Student: The target is a zinc ribbon domain-containing protein, or possibly one domain of it: MSVQGRTYRYVGPVDLKAGVRPDNGGCRIGTAADFGSWVAERSAAELVEPFTFVVGTDGVLRLAPRRSEHVACAGGETVLSAGEISFTREAGRWAVSDVSNLSTGYCPDAISWSAVARALDDIELGRPPGFTHEVVFRRCPGCKEHNIVREDDFVCVFCGSDLPEAWNVDPAA

The starting minibinder is: SKELTEEEQYQKEMNELRAKEVERLLGKAKKLVEKIEKEGKSEKLLKRLKDEFETKIDFYKELKENNPKVYEKIKSLFKKYQ

This is the structural model for those sequences.
Amino acid sequence: MSVQGRTYRYVGPVDLKAGVRPDNGGCRIGTAADFGSWVAERSAAELVEPFTFVVGTDGVLRLAPRRSEHVACAGGETVLSAGEISFTREAGRWAVSDVSNLSTGYCPDAISWSAVARALDDIELGRPPGFTHEVVFRRCPGCKEHNIVREDDFVCVFCGSDLPEAWNVDPAA
Amino acid sequence: SKELTEEEQYQKEMNELRAKEVERLLGKAKKLVEKIEKEGKSEKLLKRLKDEFETKIDFYKELKENNPKVYEKIKSLFKKYQ
Repeated sequence: MSVQGRTYRYVGPVDLKAGVRPDNGGCRIGTAADFGSWVAERSAAELVEPFTFVVGTDGVLRLAPRRSEHVACAGGETVLSAGEISFTREAGRWAVSDVSNLSTGYCPDAISWSAVARALDDIELGRPPGFTHEVVFRRCPGCKEHNIVREDDFVCVFCGSDLPEAWNVDPAA
Repeated sequence: SKELTEEEQYQKEMNELRAKEVERLLGKAKKLVEKIEKEGKSEKLLKRLKDEFETKIDFYKELKENNPKVYEKIKSLFKKYQ
């Protein structure tokens, strides 16, 4: 089954991408059994903090420890989404408690939720209807810095130029 | 002597690169704050800039421990504009 939607290339510091090691990618979670095995190997301390996630272009969730670089989790590759994710256990069942698109390295648009939702449904986790913390990214056309837009204030925090109304971090993606 | 595991060394290297990026952005932020001080206040831009760096601190909870000079620069930059 092909995965459709916008892809996101790495747009963060080139040195961070250059530091990615081939065998340090995130753990691939493609099935409910994969998640069951992965979560059983996590300590209680790990599970109270968010994990780094990406959704690869194969539509599959990958998880990495708290505060991992998203580009390392992705193995340096293009993604369908990236952010932070937390899990909770209720009545012996795991579900997503919090999920964001907060990745300054990939700056994924909020519409990338469709890829996340599909990846989570494929592994049979309960999940919210959208990102529980939604981040709006824009690239400043003047100074090229990436901004997080807050309170609908579409002005570059670094140079004062107007930010576009639509996602523009990597238009060729 | 005590040696880091491969994973610990990797995370140390990545943390140093993260701190360099934050420091680069702090350089731009400091110039903007200095310009505002000389030409008049822009409370909107100062709030946006503060919020941007608060996101960096929250995302990098270990910054205080791993890169205390960078952490203190962030705190110092915004202390007088609370």

All structures and binding effects here are computed rather than measured, so they may be mistaken.

Does predicted binding rise after Glu6→Pro/Lys69→Glu in the binder?

Tutor: No, it stays about flat. Neither Glu6 in helix 1 nor Lys69 in helix 4 has a steady target contact, and the new proline only grazes target Arg21. The starting design remains the baseline.

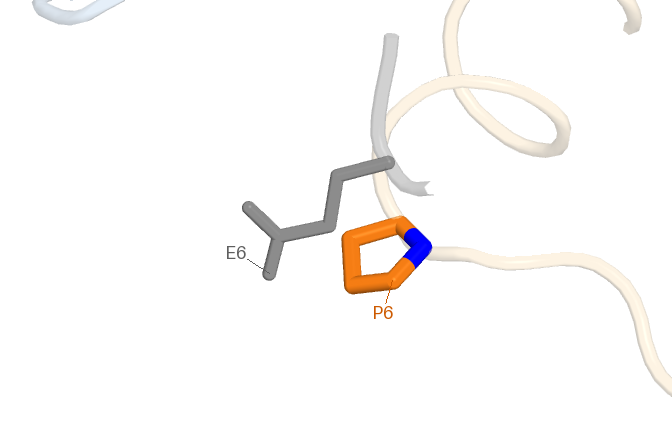
Glu6→Pro, with the old side chain gray and the new one orange; target residues, blue in these close-ups, are too distant to appear. Dashes in these pictures mark polar contacts in a single prediction; a bond that most other predictions lack is treated as absent in the text.

Student: Is Met14→Gln likely to make the binder stickier?

Tutor: No, likely unchanged, so the baseline stays. Met14 in helix 1 rests against target Leu16 and Glu69. The more polar glutamine only brushes them and target Gly19, which suggests that snug packing here is dispensable.

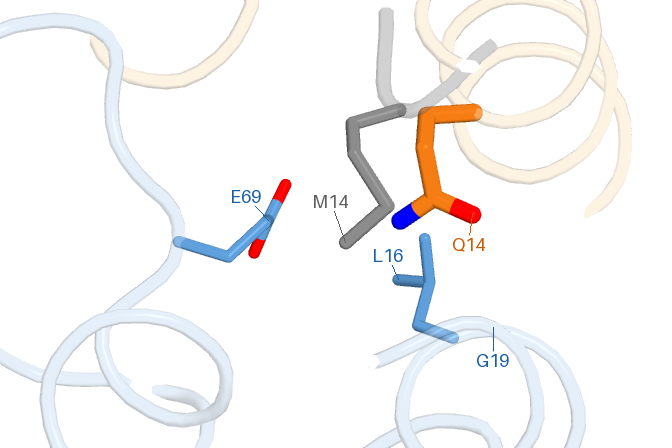
Met14→Gln beside target Leu16, Gly19 and Glu69.

Student: True or false: Leu17→Val/Tyr60→Trp would outperform the baseline.

Tutor: False, they are predicted to roughly tie, and neither mutation is kept. In helix 1, the smaller valine preserves leucine's contacts with target Asp15 and Leu16. At loop position 60, either aromatic ring merely skims target Glu69.

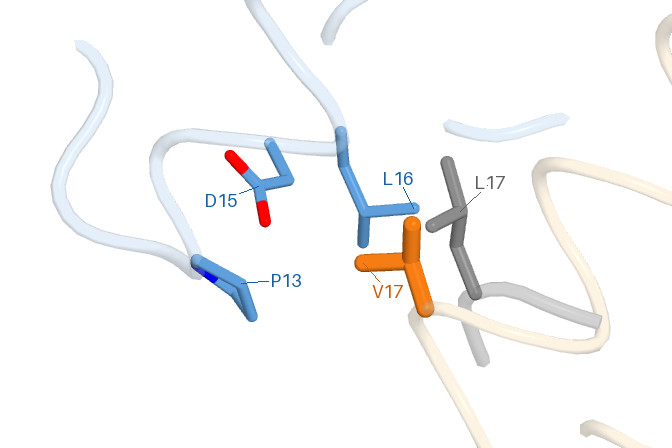
Leu17→Val near target Pro13, Asp15 and Leu16.

Student: Is Leu17→Asn/Lys28→His/Glu52→Arg/Tyr60→Phe bad news for binding?

Tutor: Yes, predicted binding suffers, and the baseline stands. No reliable bound arrangement emerges, so the new contacts are unknown. In the baseline, Lys28 in helix 1 forms a salt bridge with target Glu145, and Glu52 in helix 2 forms one with target Arg150. Arginine at 52 might repel that partner, but the four mutations cannot be separated.

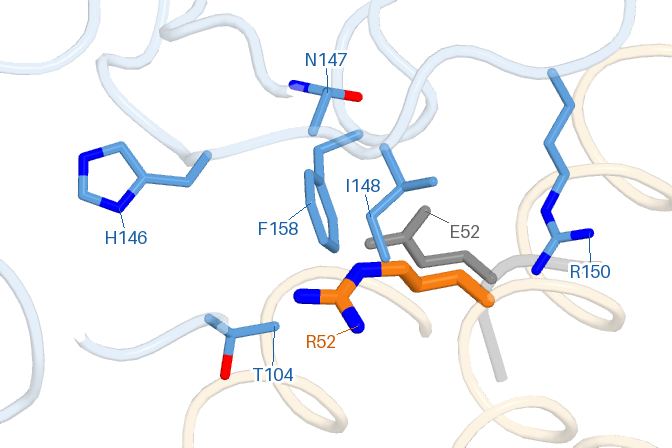
Glu52→Arg with target Thr104, His146, Asn147, Ile148, Arg150 and Phe158.

Student: Does predicted binding rise after Leu32→His?

Tutor: Yes, by a large margin. Leu32 in helix 1 hardly reaches target Val157 and Phe158. Histidine nestles against both, plus target Cys159, and hydrogen-bonds to the Val157 backbone. A ring that combines packing with a polar bond, which leucine's side chain cannot make, probably explains the gain. This becomes the baseline.

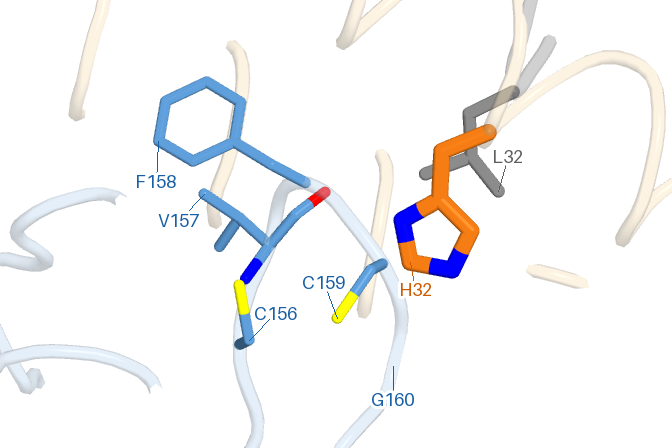
Leu32→His beside target Cys156 through Gly160.

Student: Is Arg48→Tyr/Asp51→Asn/Phe53→His/Tyr60→Phe likely to make it stickier?

Tutor: No, likely less sticky, so all four are dropped. Arg48 in helix 2 pairs with target Asp153 and bonds to the backbone of target Ile148, Asp153 and Val155. Tyrosine keeps only the contact with target Val157. Asn51 trades contact with target Arg150 for a hydrogen bond to Asp153, His53 loses target Phe158, and the binder shifts. Losing arginine's network is a plausible contributor.

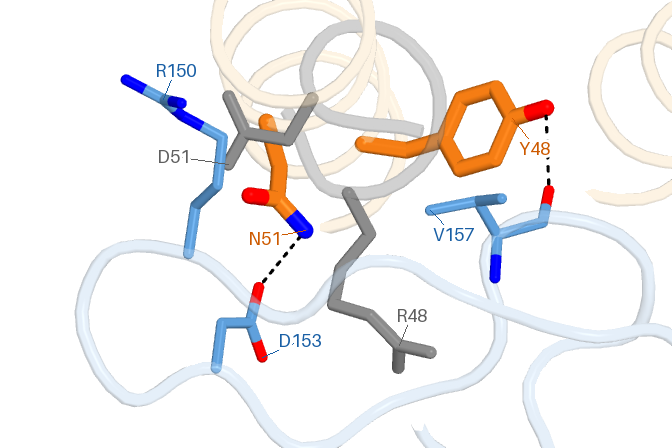
Arg48→Tyr and Asp51→Asn near target Arg150, Asp153 and Val157, with the old binder laid onto the new pose.

Student: True or false: Lys50→Gln/Phe59→Ile would outperform the baseline.

Tutor: True, it is predicted to, and it becomes the baseline. Position 50 in helix 2 has no steady target contact either way. In the following loop, Phe59 lies against target His70, whereas Ile59 meets target Leu102. That hydrophobic pairing may help, though neither mutation is tried alone.

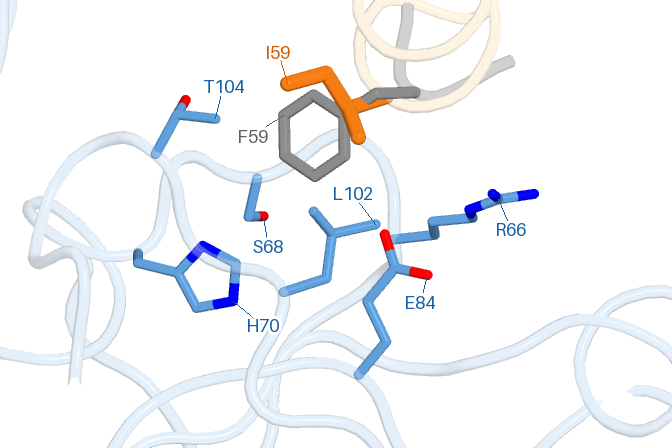
Phe59→Ile among target Arg66, Ser68, His70, Glu84, Leu102 and Thr104.

Student: Is Glu43→Lys/Ile74→Val bad news?

Tutor: Yes, modelled binding suffers, and the pair is discarded. These positions, in helices 2 and 4, make no steady target contact before or after. Elsewhere, binder Lys28 loses target Phe158 while bonds form to the backbone of target Ile148, so the contacts offer no clear explanation.

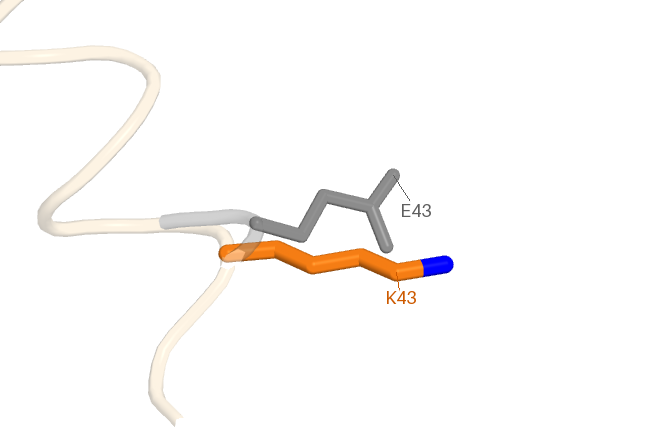
Glu43→Lys, with no target residue close enough to draw.

Student: Does predicted binding rise after Glu6→Asp/Arg18→Met/Lys28→Ile/Lys44→Arg?

Tutor: No, it falls, and the baseline holds. In helix 1, Met18 still touches target Glu69 but gives up arginine's salt bridge to it and its bond to the backbone of target Arg67. Ile28 similarly touches target Glu145 without a salt bridge. Asp6 gains one with target Arg21, and Arg44 keeps one with target Asp153. Removing positive charges beside target glutamates may be the cost.

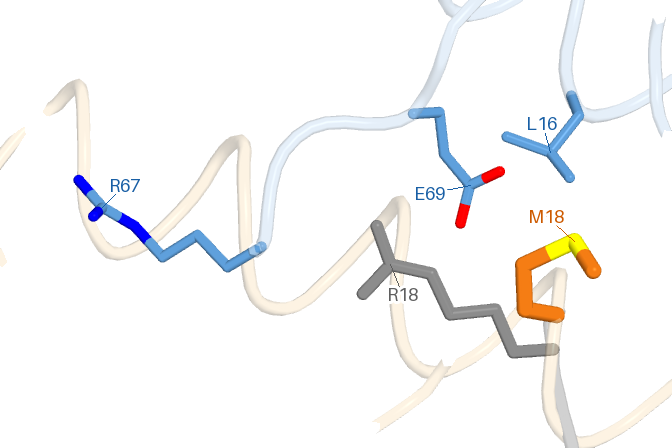
Arg18→Met near target Leu16, Arg67 and Glu69.

Student: Is Glu52→Tyr likely to make it stickier?

Tutor: No, likely unchanged, so Glu52 stays. In this baseline it only lightly contacts the target. Tyrosine settles against target Ile148 and Phe158, while binder Asp51 loses its backbone bond to target Arg150. There seems to be room for a ring, but no net benefit.

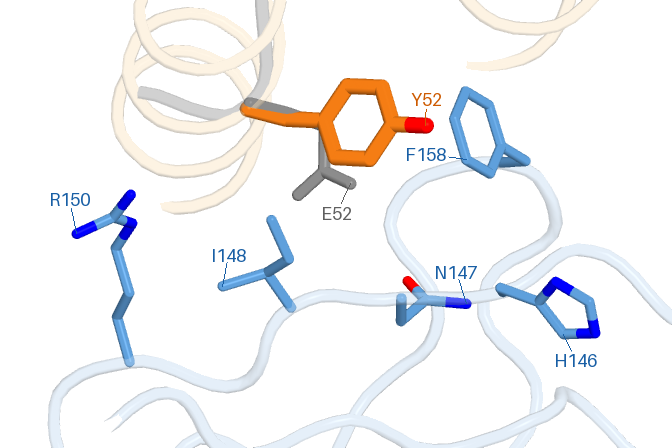
Glu52→Tyr with target His146, Asn147, Ile148, Arg150 and Phe158.

Student: True or false: Val33→Leu/Ile57→Phe/Ile74→Val/Ser76→Glu would outperform the baseline.

Tutor: True, predicted binding improves, and all four carry forward. Spread over helices 1, 2 and 4, none has a steady target contact before or after. Binder Glu52, however, now lies against target Asn147 and Ile148 and bonds to the latter's backbone. Altered packing within the binder might reposition helix 2, but the cause is uncertain. Ile74→Val also appears in an earlier losing candidate, so it earns no individual credit.

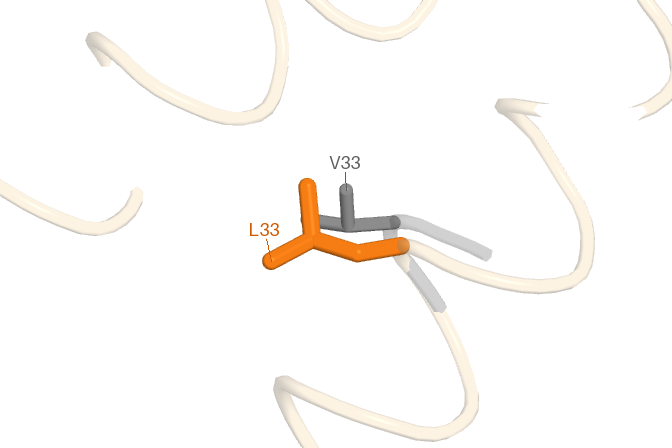
Val33→Leu, with no target residue near enough to show.

Student: Is His32→Met/Lys56→Glu bad news?

Tutor: Yes, predicted binding suffers badly, and both are rejected. Methionine still touches target Phe158 and Cys159 but loses Val157 and its backbone bond. In helix 2, Lys56 contacts target Thr104 and bonds to the backbone of target His146, whereas glutamate does neither. Either loss could matter.

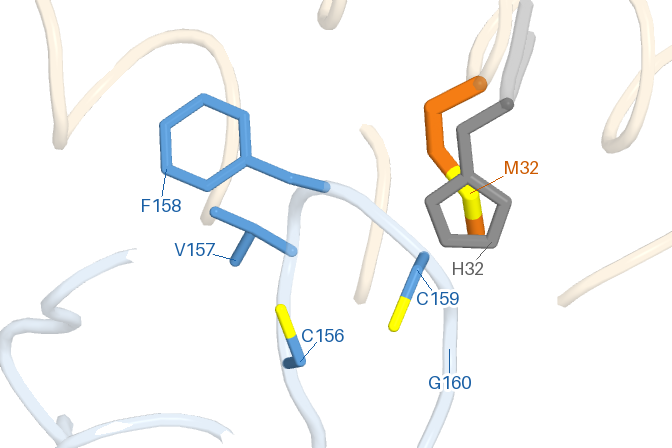
His32→Met beside target Cys156 through Gly160.

Student: Does predicted binding rise after Glu7→Leu/Glu13→Trp/Arg24→Lys/Arg48→Asn?

Tutor: No, it falls, leaving the baseline in place. In helix 1, Leu7 has no steady contact, Trp13 gains target Asp15, Leu16 and Gly19, and Lys24 preserves the salt bridge to target Glu145. The short, neutral Asn48 loses arginine's bridge to target Asp153 and its bond to the backbone of target Val155. Both candidates that replace Arg48 fare worse, which implicates it without isolating it.

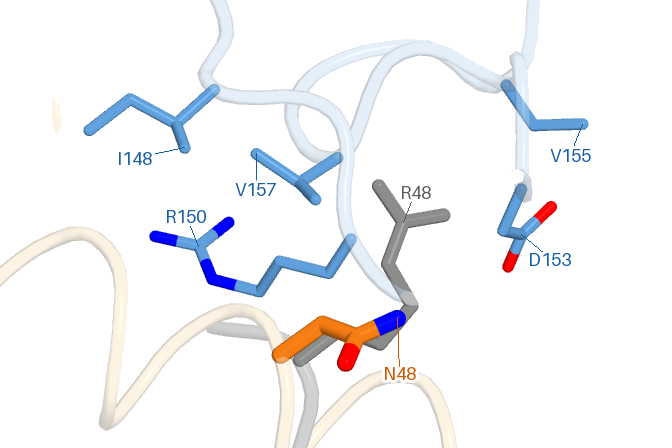
Arg48→Asn near target Ile148, Arg150, Asp153, Val155 and Val157.

Student: Is Glu6→Arg/Glu21→Val likely to make it stickier?

Tutor: No, likely less sticky, so neither is adopted. In helix 1, Val21 retains contact with target Pro13 and removes a negative charge near target Glu145, which looks helpful. But Arg6 puts a positive charge near target Arg21, and binder Lys20 loses its bridge to target Asp15. These changes may outweigh the relief.

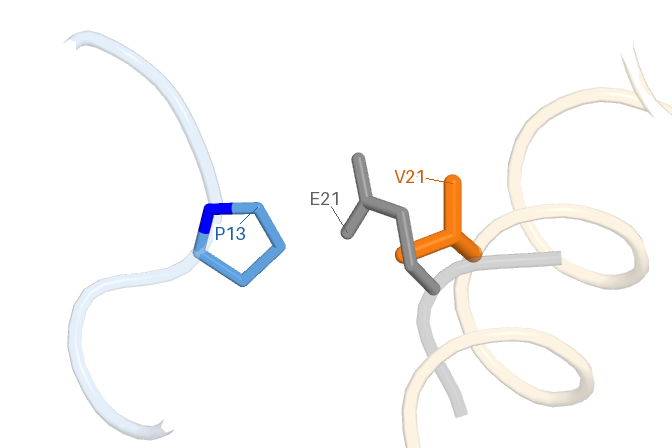
Glu21→Val beside target Pro13.

Student: True or false: His32→Phe/Glu54→Asp would outperform the baseline.

Tutor: False, it is predicted to underperform and is set aside. Position 54 in helix 2 has no steady target contact either way. Phenylalanine covers target Val157 through Gly160 but cannot hydrogen-bond to the backbone, and binder Lys28 and Phe53 lose target Phe158. Leucine, methionine and phenylalanine at 32 all lack that bond, suggesting that bulk alone is insufficient.

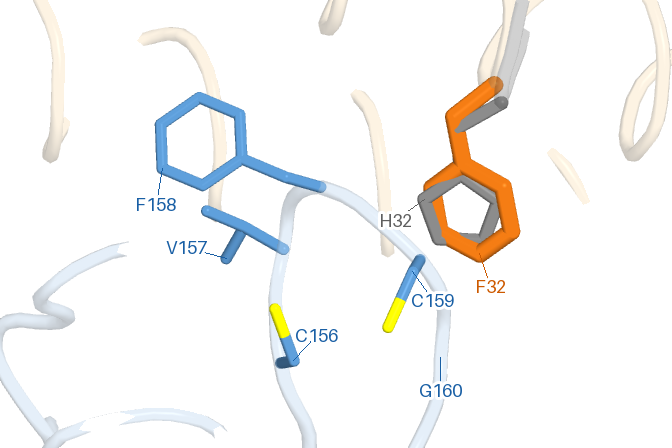
His32→Phe beside target Cys156 through Gly160.

Student: Which design is best overall?

Tutor: The one carrying Leu32→His/Val33→Leu/Lys50→Gln/Ile57→Phe/Phe59→Ile/Ile74→Val/Ser76→Glu. It is predicted to bind far better than the start, with a confidently modelled interface.

Its sequence is: SKELTEEEQYQKEMNELRAKEVERLLGKAKKHLEKIEKEGKSEKLLKRLQDEFETKFDIYKELKENNPKVYEKVKELFKKYQ

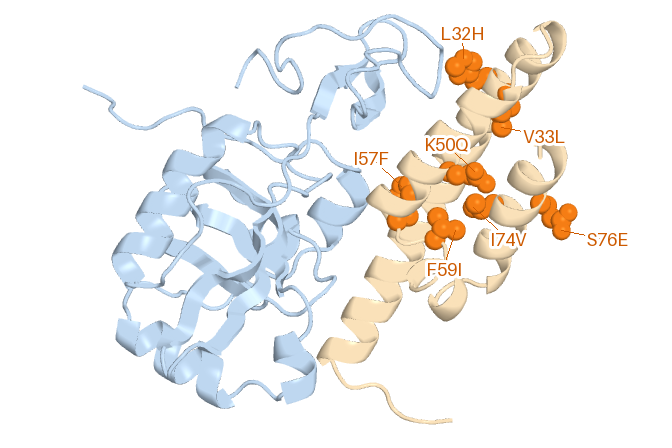
The final complex, with the target pale blue, the binder pale orange and side chains that differ from the start as orange spheres.

Student: What does this target want from a binder?

Tutor: Most clearly, the predictions favor histidine at binder position 32, bonding to the backbone of target Val157 while lying against Val157, Phe158 and Cys159. Hydrophobic binder residues Leu25, Leu45, Leu49 and Phe53 surround that patch.

With less certainty, they favor long, positive binder side chains: Arg48 for target Asp153, Arg18 for target Glu69, Lys28 and either arginine or lysine at 24 for target Glu145, and Lys56 for the backbone of target His146. Binder positions 14, 17 and 52 tolerate Gln, Val and Tyr, respectively.

They argue against purely hydrophobic replacements for His32, stripping those positive charges, and placing arginine near target Arg21 or Arg150, although most of that evidence comes from combined mutations.